A binder for this site has to combine several kinds of chemistry: the surface offers a helix that mixes hydrophobic and charged side chains, a neighbouring strand with backbone groups available for hydrogen bonds, and basic residues around the rim. The target is a TonB C-terminal domain-containing protein from Flavobacterium, and the binder is a nanobody. The structures here are models, so read every effect on binding as a prediction, not a measurement.

Target sequence: MQNFLFLAIALFAFQMVSAQESTNVQDETIYYTADLEVRPEFYGGMAIFIKFIGTNYQVPDVKNLNGKVLVTFVVEKDGSLTNFKVRKDLGYGTGDEAIRVLKLSPKWKPGVLNGKNVRCAYSLPINVMGKL

Starting nanobody: QVQLVESGGGLVQAGGSLRLSCAASGSISRFDWLGWYRQAPGKQRELVAVIYNRYLRFYADSVEGRSTISSDNAKNTVYLQLSSLKPEDTAVYYCNAEGPEDDWDSEDYDYWGQGTQVTVSS

A model of the two together, with the target as the first chain:
């Protein structure tokens, strides 16, 4: 019984060291788009991305709603989107709606630096002009 | 057939402003996409700004915070206001309209203007 406990602790510590080494390699760095050789993008480009957002984004029926919704996220090395944060919204669920739509996104083309896929911070402003 | 005609380009000093206009020969209210693109010498055409579905506006990163796209449906005109202009903004600017998507029977839903030159001197 005690030997299994010590063995489990040693295996866990070994896994923690391996995980920490993996997480401390350059794989954990999050780059800004300005620093990349190739910026991350939605497959098909910006116009297709805007159509994807526009088709899915539901603007609330609020009079005189006008302004910027700002969401940030990470484009991962595999093109998946993570770490969504609403930086600015207009109330009425406008920020959460942006995150909902982004979670419907297929994987992106990841950012590239030094010939390798990297994690990249991405900032998405959506400018809303409300109904009536 | 709708025709699009751009105007308002010209020579401007860096840090200055310009307002581009795109006059349509017909109603613009039927389009799902009203956009501005630009093409610098030796570069591919790139999206600058778009109005999608009347309610959403998107801007390229390079002009975010210093540009405004708008429309006037009564005048059938789309505008692009550019401020804090940089030499990198030098390009031919094109107006684009697309849609409606449910009118697929039309031969071409994609309409372009002839372009207007913007030159930003340093």
């Amino acid at each position: 019984m005690q030997n299994f406990l010590f063995l489990a602790i040693a295996l866990f510590a070994f896994q923690m060291v391996s995980a920490q080494e993996s997480t401390n390699v350059q794989d954990e760095t999050i780059y800004y788009t300005a620093d990349l050789e190739v910026r991350p993008e939605f497959y098909g480009g910006m116009a297709i991305f805007i159509k994807f957002i526009g088709t899915n984004y539901q603007v609330p029926d609020v009079k005189n709603l006008n302004g910027k919704v700002l969401v940030t996220f990470v484009v991962e090395k595999d093109g998946s989107l993570t770490n969504f944060k609403v930086r600015k919204d207009l109330g009425y669920g406008t920020g959460d709606e942006a995150i909902r739509v982004l979670k419907l996104s297929p994987k992106w083309k990841p950012g590239v630096l030094n010939g390798k896929n990297v994690r990249c911070a991405y900032s998405l402003p959506i400018n809303v002009m409300g109904k009536l | 057939q709708v025709q699009l005609v751009e105007s308002g380009g010209g020579l401007v000093q860096a840090g200055g402003s310009l307002r581009l206009s795109c006059a349509a020969s017909g109603s613009i209210s039927r389009f799902d996409w009203l956009g501005w693109y630009r093409q610098a010498p030796g570069k591919q055409r790139e999206l600058v700004a778009v109005i999608y579905n009347r309610y959403l506006r998107f801007y390229a990163d390079s002009v975010e915070g210093r540009s405004t796209i708008s429309s006037d449906n009564a005048k059938n005109t789309v505008y692009l206001q550019l401020s804090s202009l940089k030499p990198e903004d030098t390009a031919v600017y094109y107006c684009n309209a697309e849609g409606p998507e449910d009118d697929w029977d039309s031969e071409d839903y994609d309409y372009w203007g002839q372009g207007t030159q913007v030159t930003v001197s340093s």

Residues are numbered sequentially along each chain, not by an antibody scheme. At the start, the nanobody's CDR2 loop runs along the target strand and reaches across to the helix, which Trp33 of CDR1 also touches. Binder Asp61, Glu64 and Glu98 form salt bridges with target Arg39, Lys68 and Lys51, respectively. Each round edits the nanobody and compares the result with the parent sequence, the best design so far.

Round 1 makes Y52W and Y55R in CDR2. Tyr52 rests on target Lys51 and Gly54 and hydrogen-bonds to Thr55, while Tyr55 pairs its backbone with target Met129 and lies against Gly130 and Lys131. The variant is predicted to bind more tightly and becomes the parent sequence. Trp52 keeps the helix packing but bonds to the backbone of target Gly54. Arg55 keeps the pairing, adds a hydrogen bond to the target Met129 backbone and reaches Val59. Either edit could be responsible.

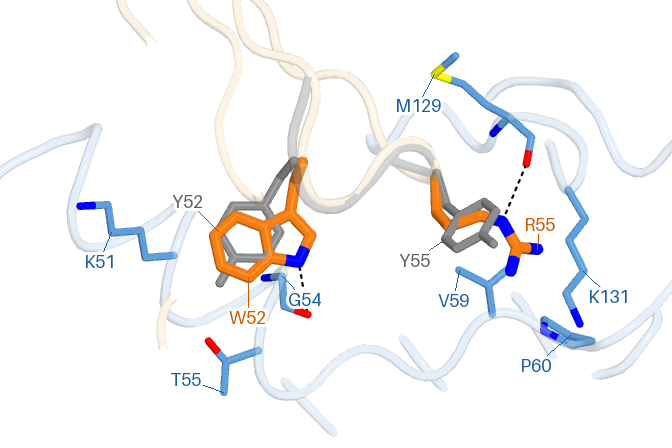
Y52W and Y55R near target Lys51, Gly54, Val59 and Met129, with old side chains gray, new ones orange and target residues blue. Throughout, dashed lines are the polar contacts of just the one model drawn; the discussion ignores those that don't recur across predictions.

Round 2 tries R55Y, removing the arginine that touches target Val59, Met129 and Lys131. This reversal is computed to be unfavorable. Tyrosine keeps the backbone pairing but lacks the extra bond to Met129, and binder Leu56 loses touch with target Ile126. A flexible hydrogen-bond donor may suit this spot better than a rigid ring.

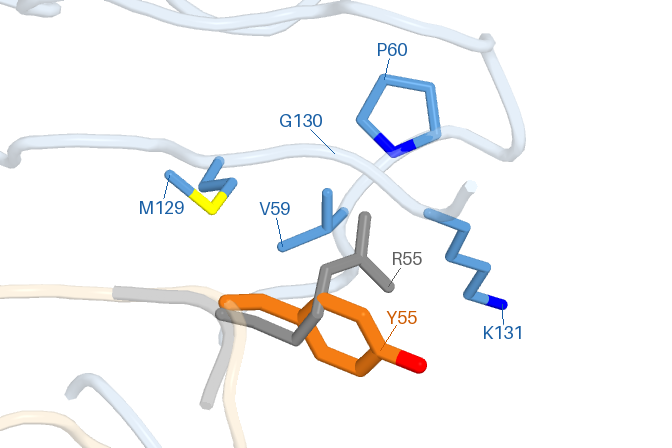
R55Y beside target Val59, Met129, Gly130 and Lys131.

Round 3 combines R54I with R55Q. Arg54 only grazes target Met129, whereas Arg55 bonds to it. Predicted binding is essentially unchanged, and the parent sequence stays. Ile54 remains peripheral, and Gln55 keeps the backbone pairing and the contact with target Val59. The extra bond to Met129 is gone here too, so that bond alone probably does not explain arginine's advantage over tyrosine.

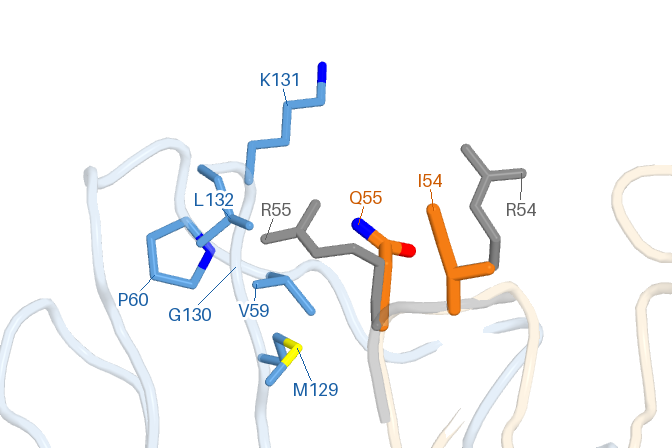
R54I and R55Q near target Val59, Met129 and Lys131.

Round 4 introduces R54F and F58L. Arg54 sits at the margin, while Phe58 lies against target Ile50 and Ile53 of the helix and Ile126 of the strand. The pair is predicted to destabilize the complex greatly. Phe54 hardly touches the target, Leu58 meets the same isoleucines, and binder Arg57 loses a hydrogen bond to target Asn127. Leucine may fill this hydrophobic patch less well than a ring, though R54F could contribute.

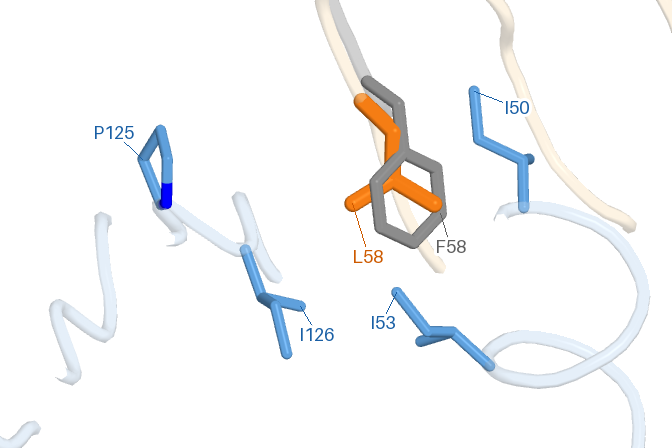
F58L among target Ile50, Ile53 and Ile126.

Round 5 makes R57S alone. Arg57 hydrogen-bonds to target Asn127 through its backbone and leans on Met129. The serine variant is expected to be a stronger binder and is carried forward. Both backbone bonds survive, although the Met129 contact drops out of this model. Since the main chain does the bonding, a small side chain may let the strands pair without the cost of ordering a long arginine.

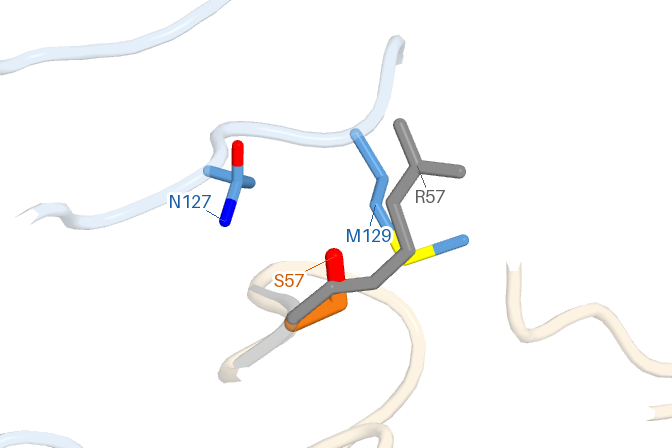
R57S beside target Asn127 and Met129.

Round 6 turns to CDR1 with W33Q. Trp33 covers Ala47, Ile50 and Lys51 on the target helix. The variant is predicted to bind far more weakly. Gln33 merely brushes Ile50 and Lys51, which suggests that this helix face needs the broad, largely nonpolar surface of an indole.

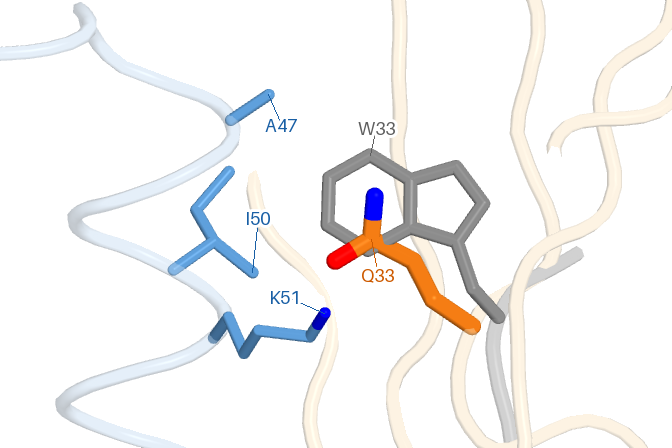
W33Q facing target Ala47, Ile50 and Lys51.

Round 7 pairs L56D with Y59T. Leu56 nestles among target Tyr57, Val59 and Val128, and binder Tyr59 lies on target Asn127. Together the edits are computed to be strongly unfavorable. The model finds no reliable binding arrangement, so new contacts cannot be read. Burying a carboxylate among nonpolar groups would be costly, but the lost tyrosine may matter too.

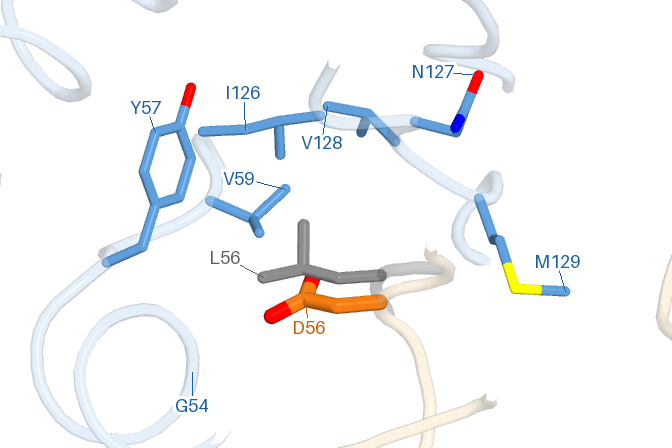
L56D laid onto the earlier design's pose, near target Tyr57, Val59 and Val128.

Round 8 makes only L56N, in the same pocket of target Tyr57, Val59 and Val128. The result is expected to be a much weaker binder, again without a dependable pose. Asparagine is uncharged and close to leucine in size, so polarity is the likely problem: an amide gives up water here for little in return.

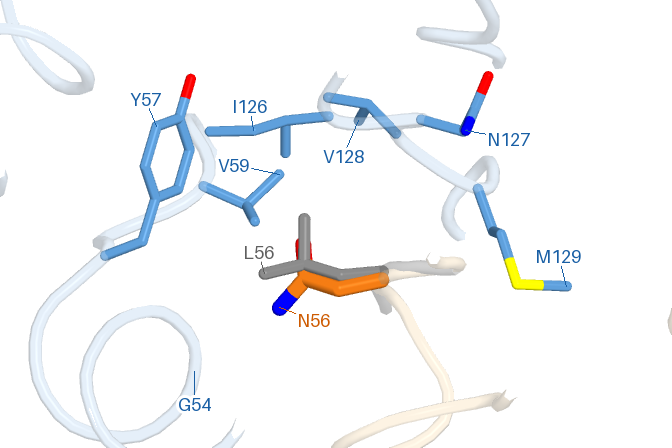
L56N placed on the earlier design's pose, beside target Tyr57, Val59 and Val128.

Round 9 brings W33L and S57Q. Trp33 spans target Ala47, Ile50 and Lys51, and Ser57 pairs with target Asn127. This design is predicted to bind far worse. Gln57 gains packing on Asn127 and Met129, but Leu33 reaches only Lys51, and binder Ile51 loses target Met129. The reduced helix coverage echoes round 6 and hints that hydrophobicity alone cannot replace tryptophan, although the edits are not separated.

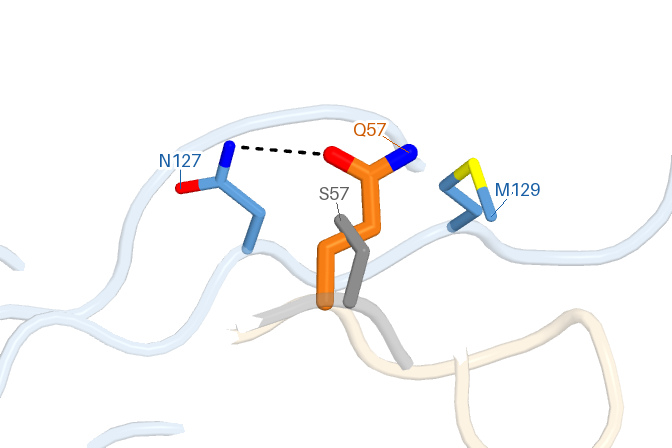
S57Q next to target Asn127 and Met129.

Round 10 tests L56A, trimming the leucine that meets target Tyr57, Val59 and Val128. The edit is predicted to destabilize the complex severely, and no trustworthy pose emerges. Alanine adds no polar group, so the pocket apparently needs to be filled as well as kept nonpolar.

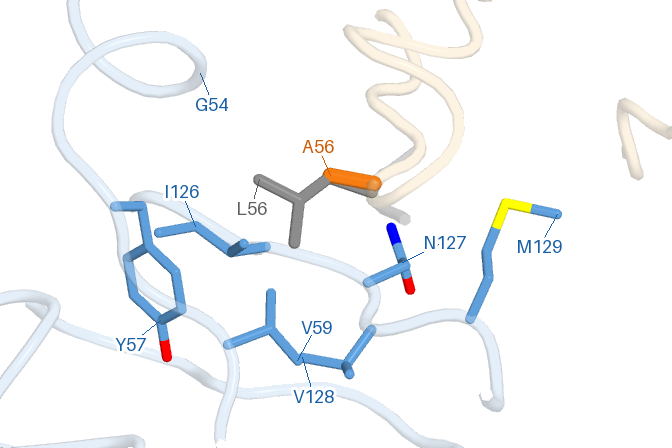
L56A superposed on the earlier design's pose, near target Tyr57, Val59 and Val128.

Round 11 makes W52Y and R54G. Trp52 lies along target Lys51, Gly54 and Thr55 and bonds to the Gly54 backbone, while Arg54 skims target Met129. The variant is predicted to bind more weakly. Tyr52 loses that bond and the Lys51 contact, binder Trp33 shifts off target Ala47, and binder Val50 leaves target Ile50. The smaller ring probably seats the helix less well, though the glycine is not tested alone.

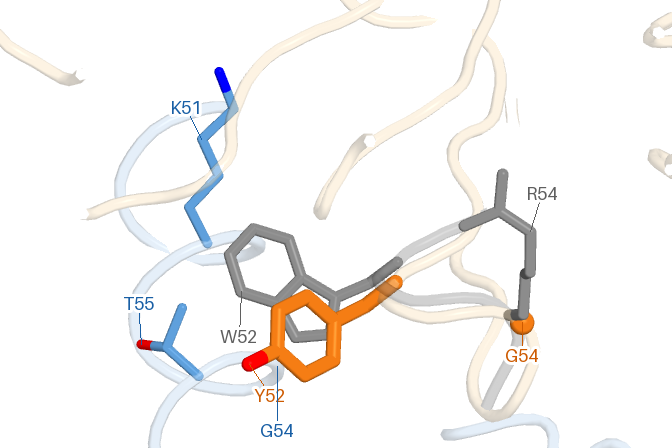
W52Y and R54G, with target Lys51, Gly54 and Thr55.

Round 12 combines L56F and Y59D, changing the leucine in the hydrophobic pocket and the tyrosine on target Asn127. The combination is computed to be highly unfavorable. Phe56 keeps leucine's partners and extends to target Gly54 and Ile126, but Asp59 scarcely reaches Asn127, and the salt bridge from binder Glu64 to target Lys68 disappears. Crowding at 56 or the lost ring at 59 could be the cause; a wider reach need not mean a better fit.

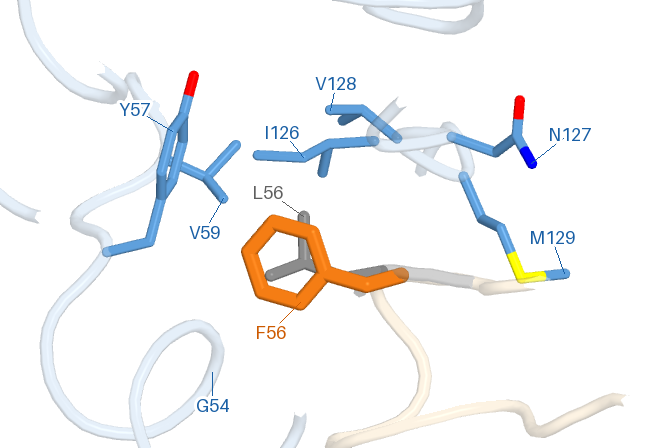
L56F among target Gly54, Tyr57, Val59, Ile126 and Val128.

Round 13 introduces F58N and, in CDR3, Y109Q. Phe58 sits on target Ile50, Ile53 and Ile126, while Tyr109 only grazes target Lys51. A far weaker binder is expected, and the model cannot place it with confidence. A polar amide against the isoleucines is the likelier culprit, given how little Tyr109 touches.

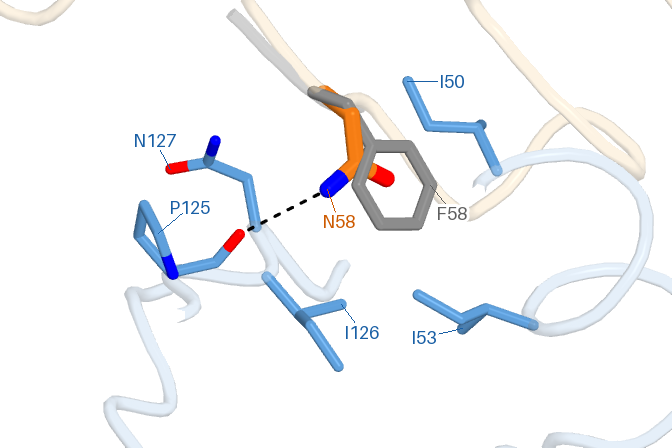
F58N laid onto the earlier design's pose, near target Ile50, Ile53 and Ile126.

Round 14 joins R54G to W104T in CDR3. Arg54 has marginal contact with target Met129, and Trp104 has no consistent contact at all. The design is predicted to bind better and becomes the parent sequence. Neither new residue engages the target any further, so contacts do not explain the gain. Glycine might ease the CDR2 turn, but neither edit can be credited alone. The result does point to W52Y as the cost in round 11.

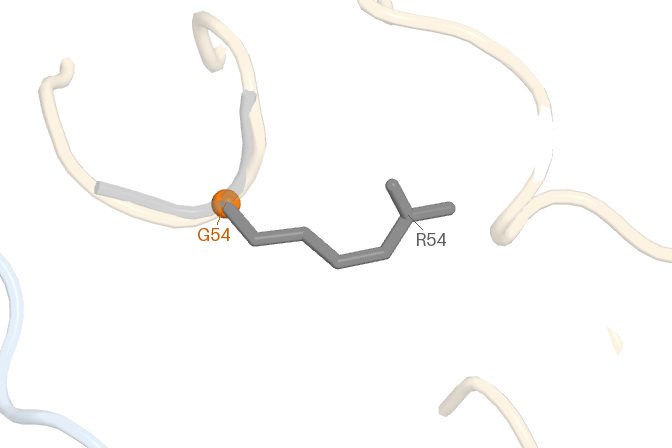
R54G, with no target residue close enough to be drawn.

Round 15 makes W33Y and I51Y. Trp33 covers target Ala47, Ile50 and Lys51, and binder Ile51 touches target Met129. The variant is predicted to bind worse. Tyr51 still meets Met129, though binder Ser57, which touches it in the parent sequence, no longer does. Tyr33 retains only Lys51, suggesting that even an aromatic substitute covers too little helix, but I51Y may share the blame.

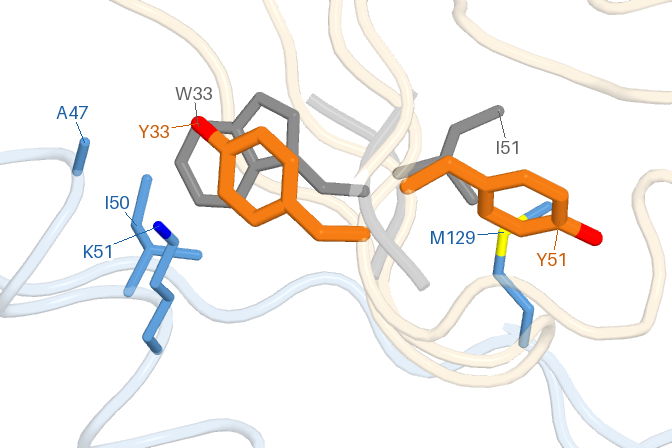
W33Y and I51Y with target Ala47, Ile50, Lys51 and Met129.

Round 16 tries I51L and Y59E, replacing residues that rest on target Met129 and Asn127, respectively. The edits are predicted to destabilize the complex markedly, leaving no credible pose. Swapping a ring for a charge is the more drastic change, and the other Tyr59 replacements also fared badly, although each came with a second edit.

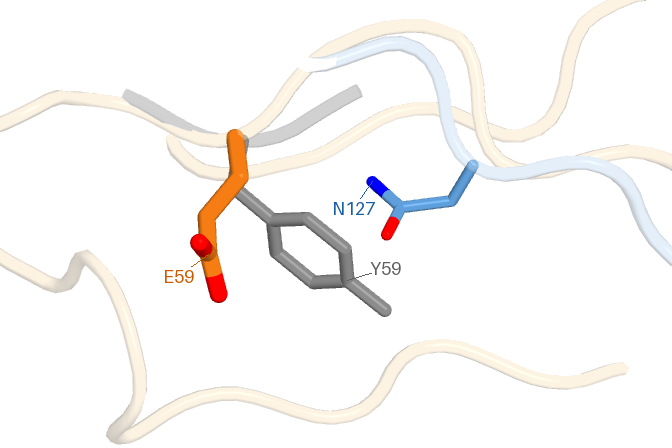
Y59E placed on the earlier design's pose, beside target Asn127.

Round 17 makes R55E and S57L. Arg55 touches target Val59, pairs with Met129 and lies near the like-charged Lys131; Ser57 bonds to target Asn127 and touches Met129. Much weaker binding is predicted, with no reliable arrangement. Any attraction between glutamate and Lys131 evidently fails to compensate. Leucine may crowd the strand pairing, or glutamate may be ill suited to nearby backbone carbonyls.

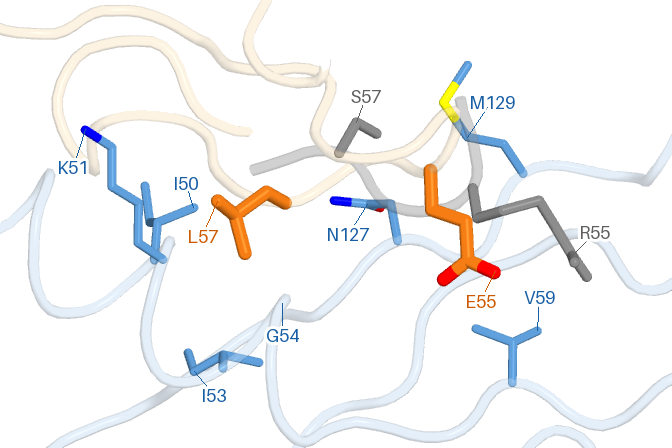
R55E and S57L laid onto the earlier design's pose, near target Val59, Asn127 and Met129.

The best design overall comes from round 14 and carries Y52W, R54G, Y55R, R57S and W104T. It is predicted to bind far more tightly than the starting nanobody, with a confidently modelled interface.

Final nanobody: QVQLVESGGGLVQAGGSLRLSCAASGSISRFDWLGWYRQAPGKQRELVAVIWNGRLSFYADSVEGRSTISSDNAKNTVYLQLSSLKPEDTAVYYCNAEGPEDDTDSEDYDYWGQGTQVTVSS

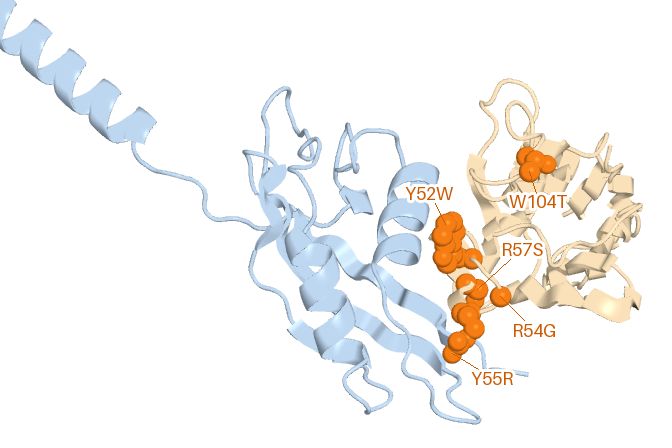
The final complex, with the target pale blue, the binder pale orange and side chains that differ from the start as orange spheres.

For this target, the predictions favor a CDR2 backbone paired with target Asn127 and Met129, supported by well-fitted hydrophobic side chains. The clearest preferences are for binder Trp33 across the helix and Leu56 in the pocket of target Tyr57, Val59 and Val128. Along the paired strand, serine is favored over arginine at binder position 57, and arginine over tyrosine at 55, where glutamine also seems tolerated. Combined edits suggest keeping Trp52 on the helix, Phe58 on the isoleucines and Tyr59 on target Asn127. Binder positions 54 and 104 contribute little direct contact and accept smaller residues, while the acidic Asp61, Glu64 and Glu98 keep their salt bridges but remain untested. Above all, the predictions argue against smaller or polar side chains at binder positions 33, 56 and 58, and, less certainly, against acidic ones at 55 and 59.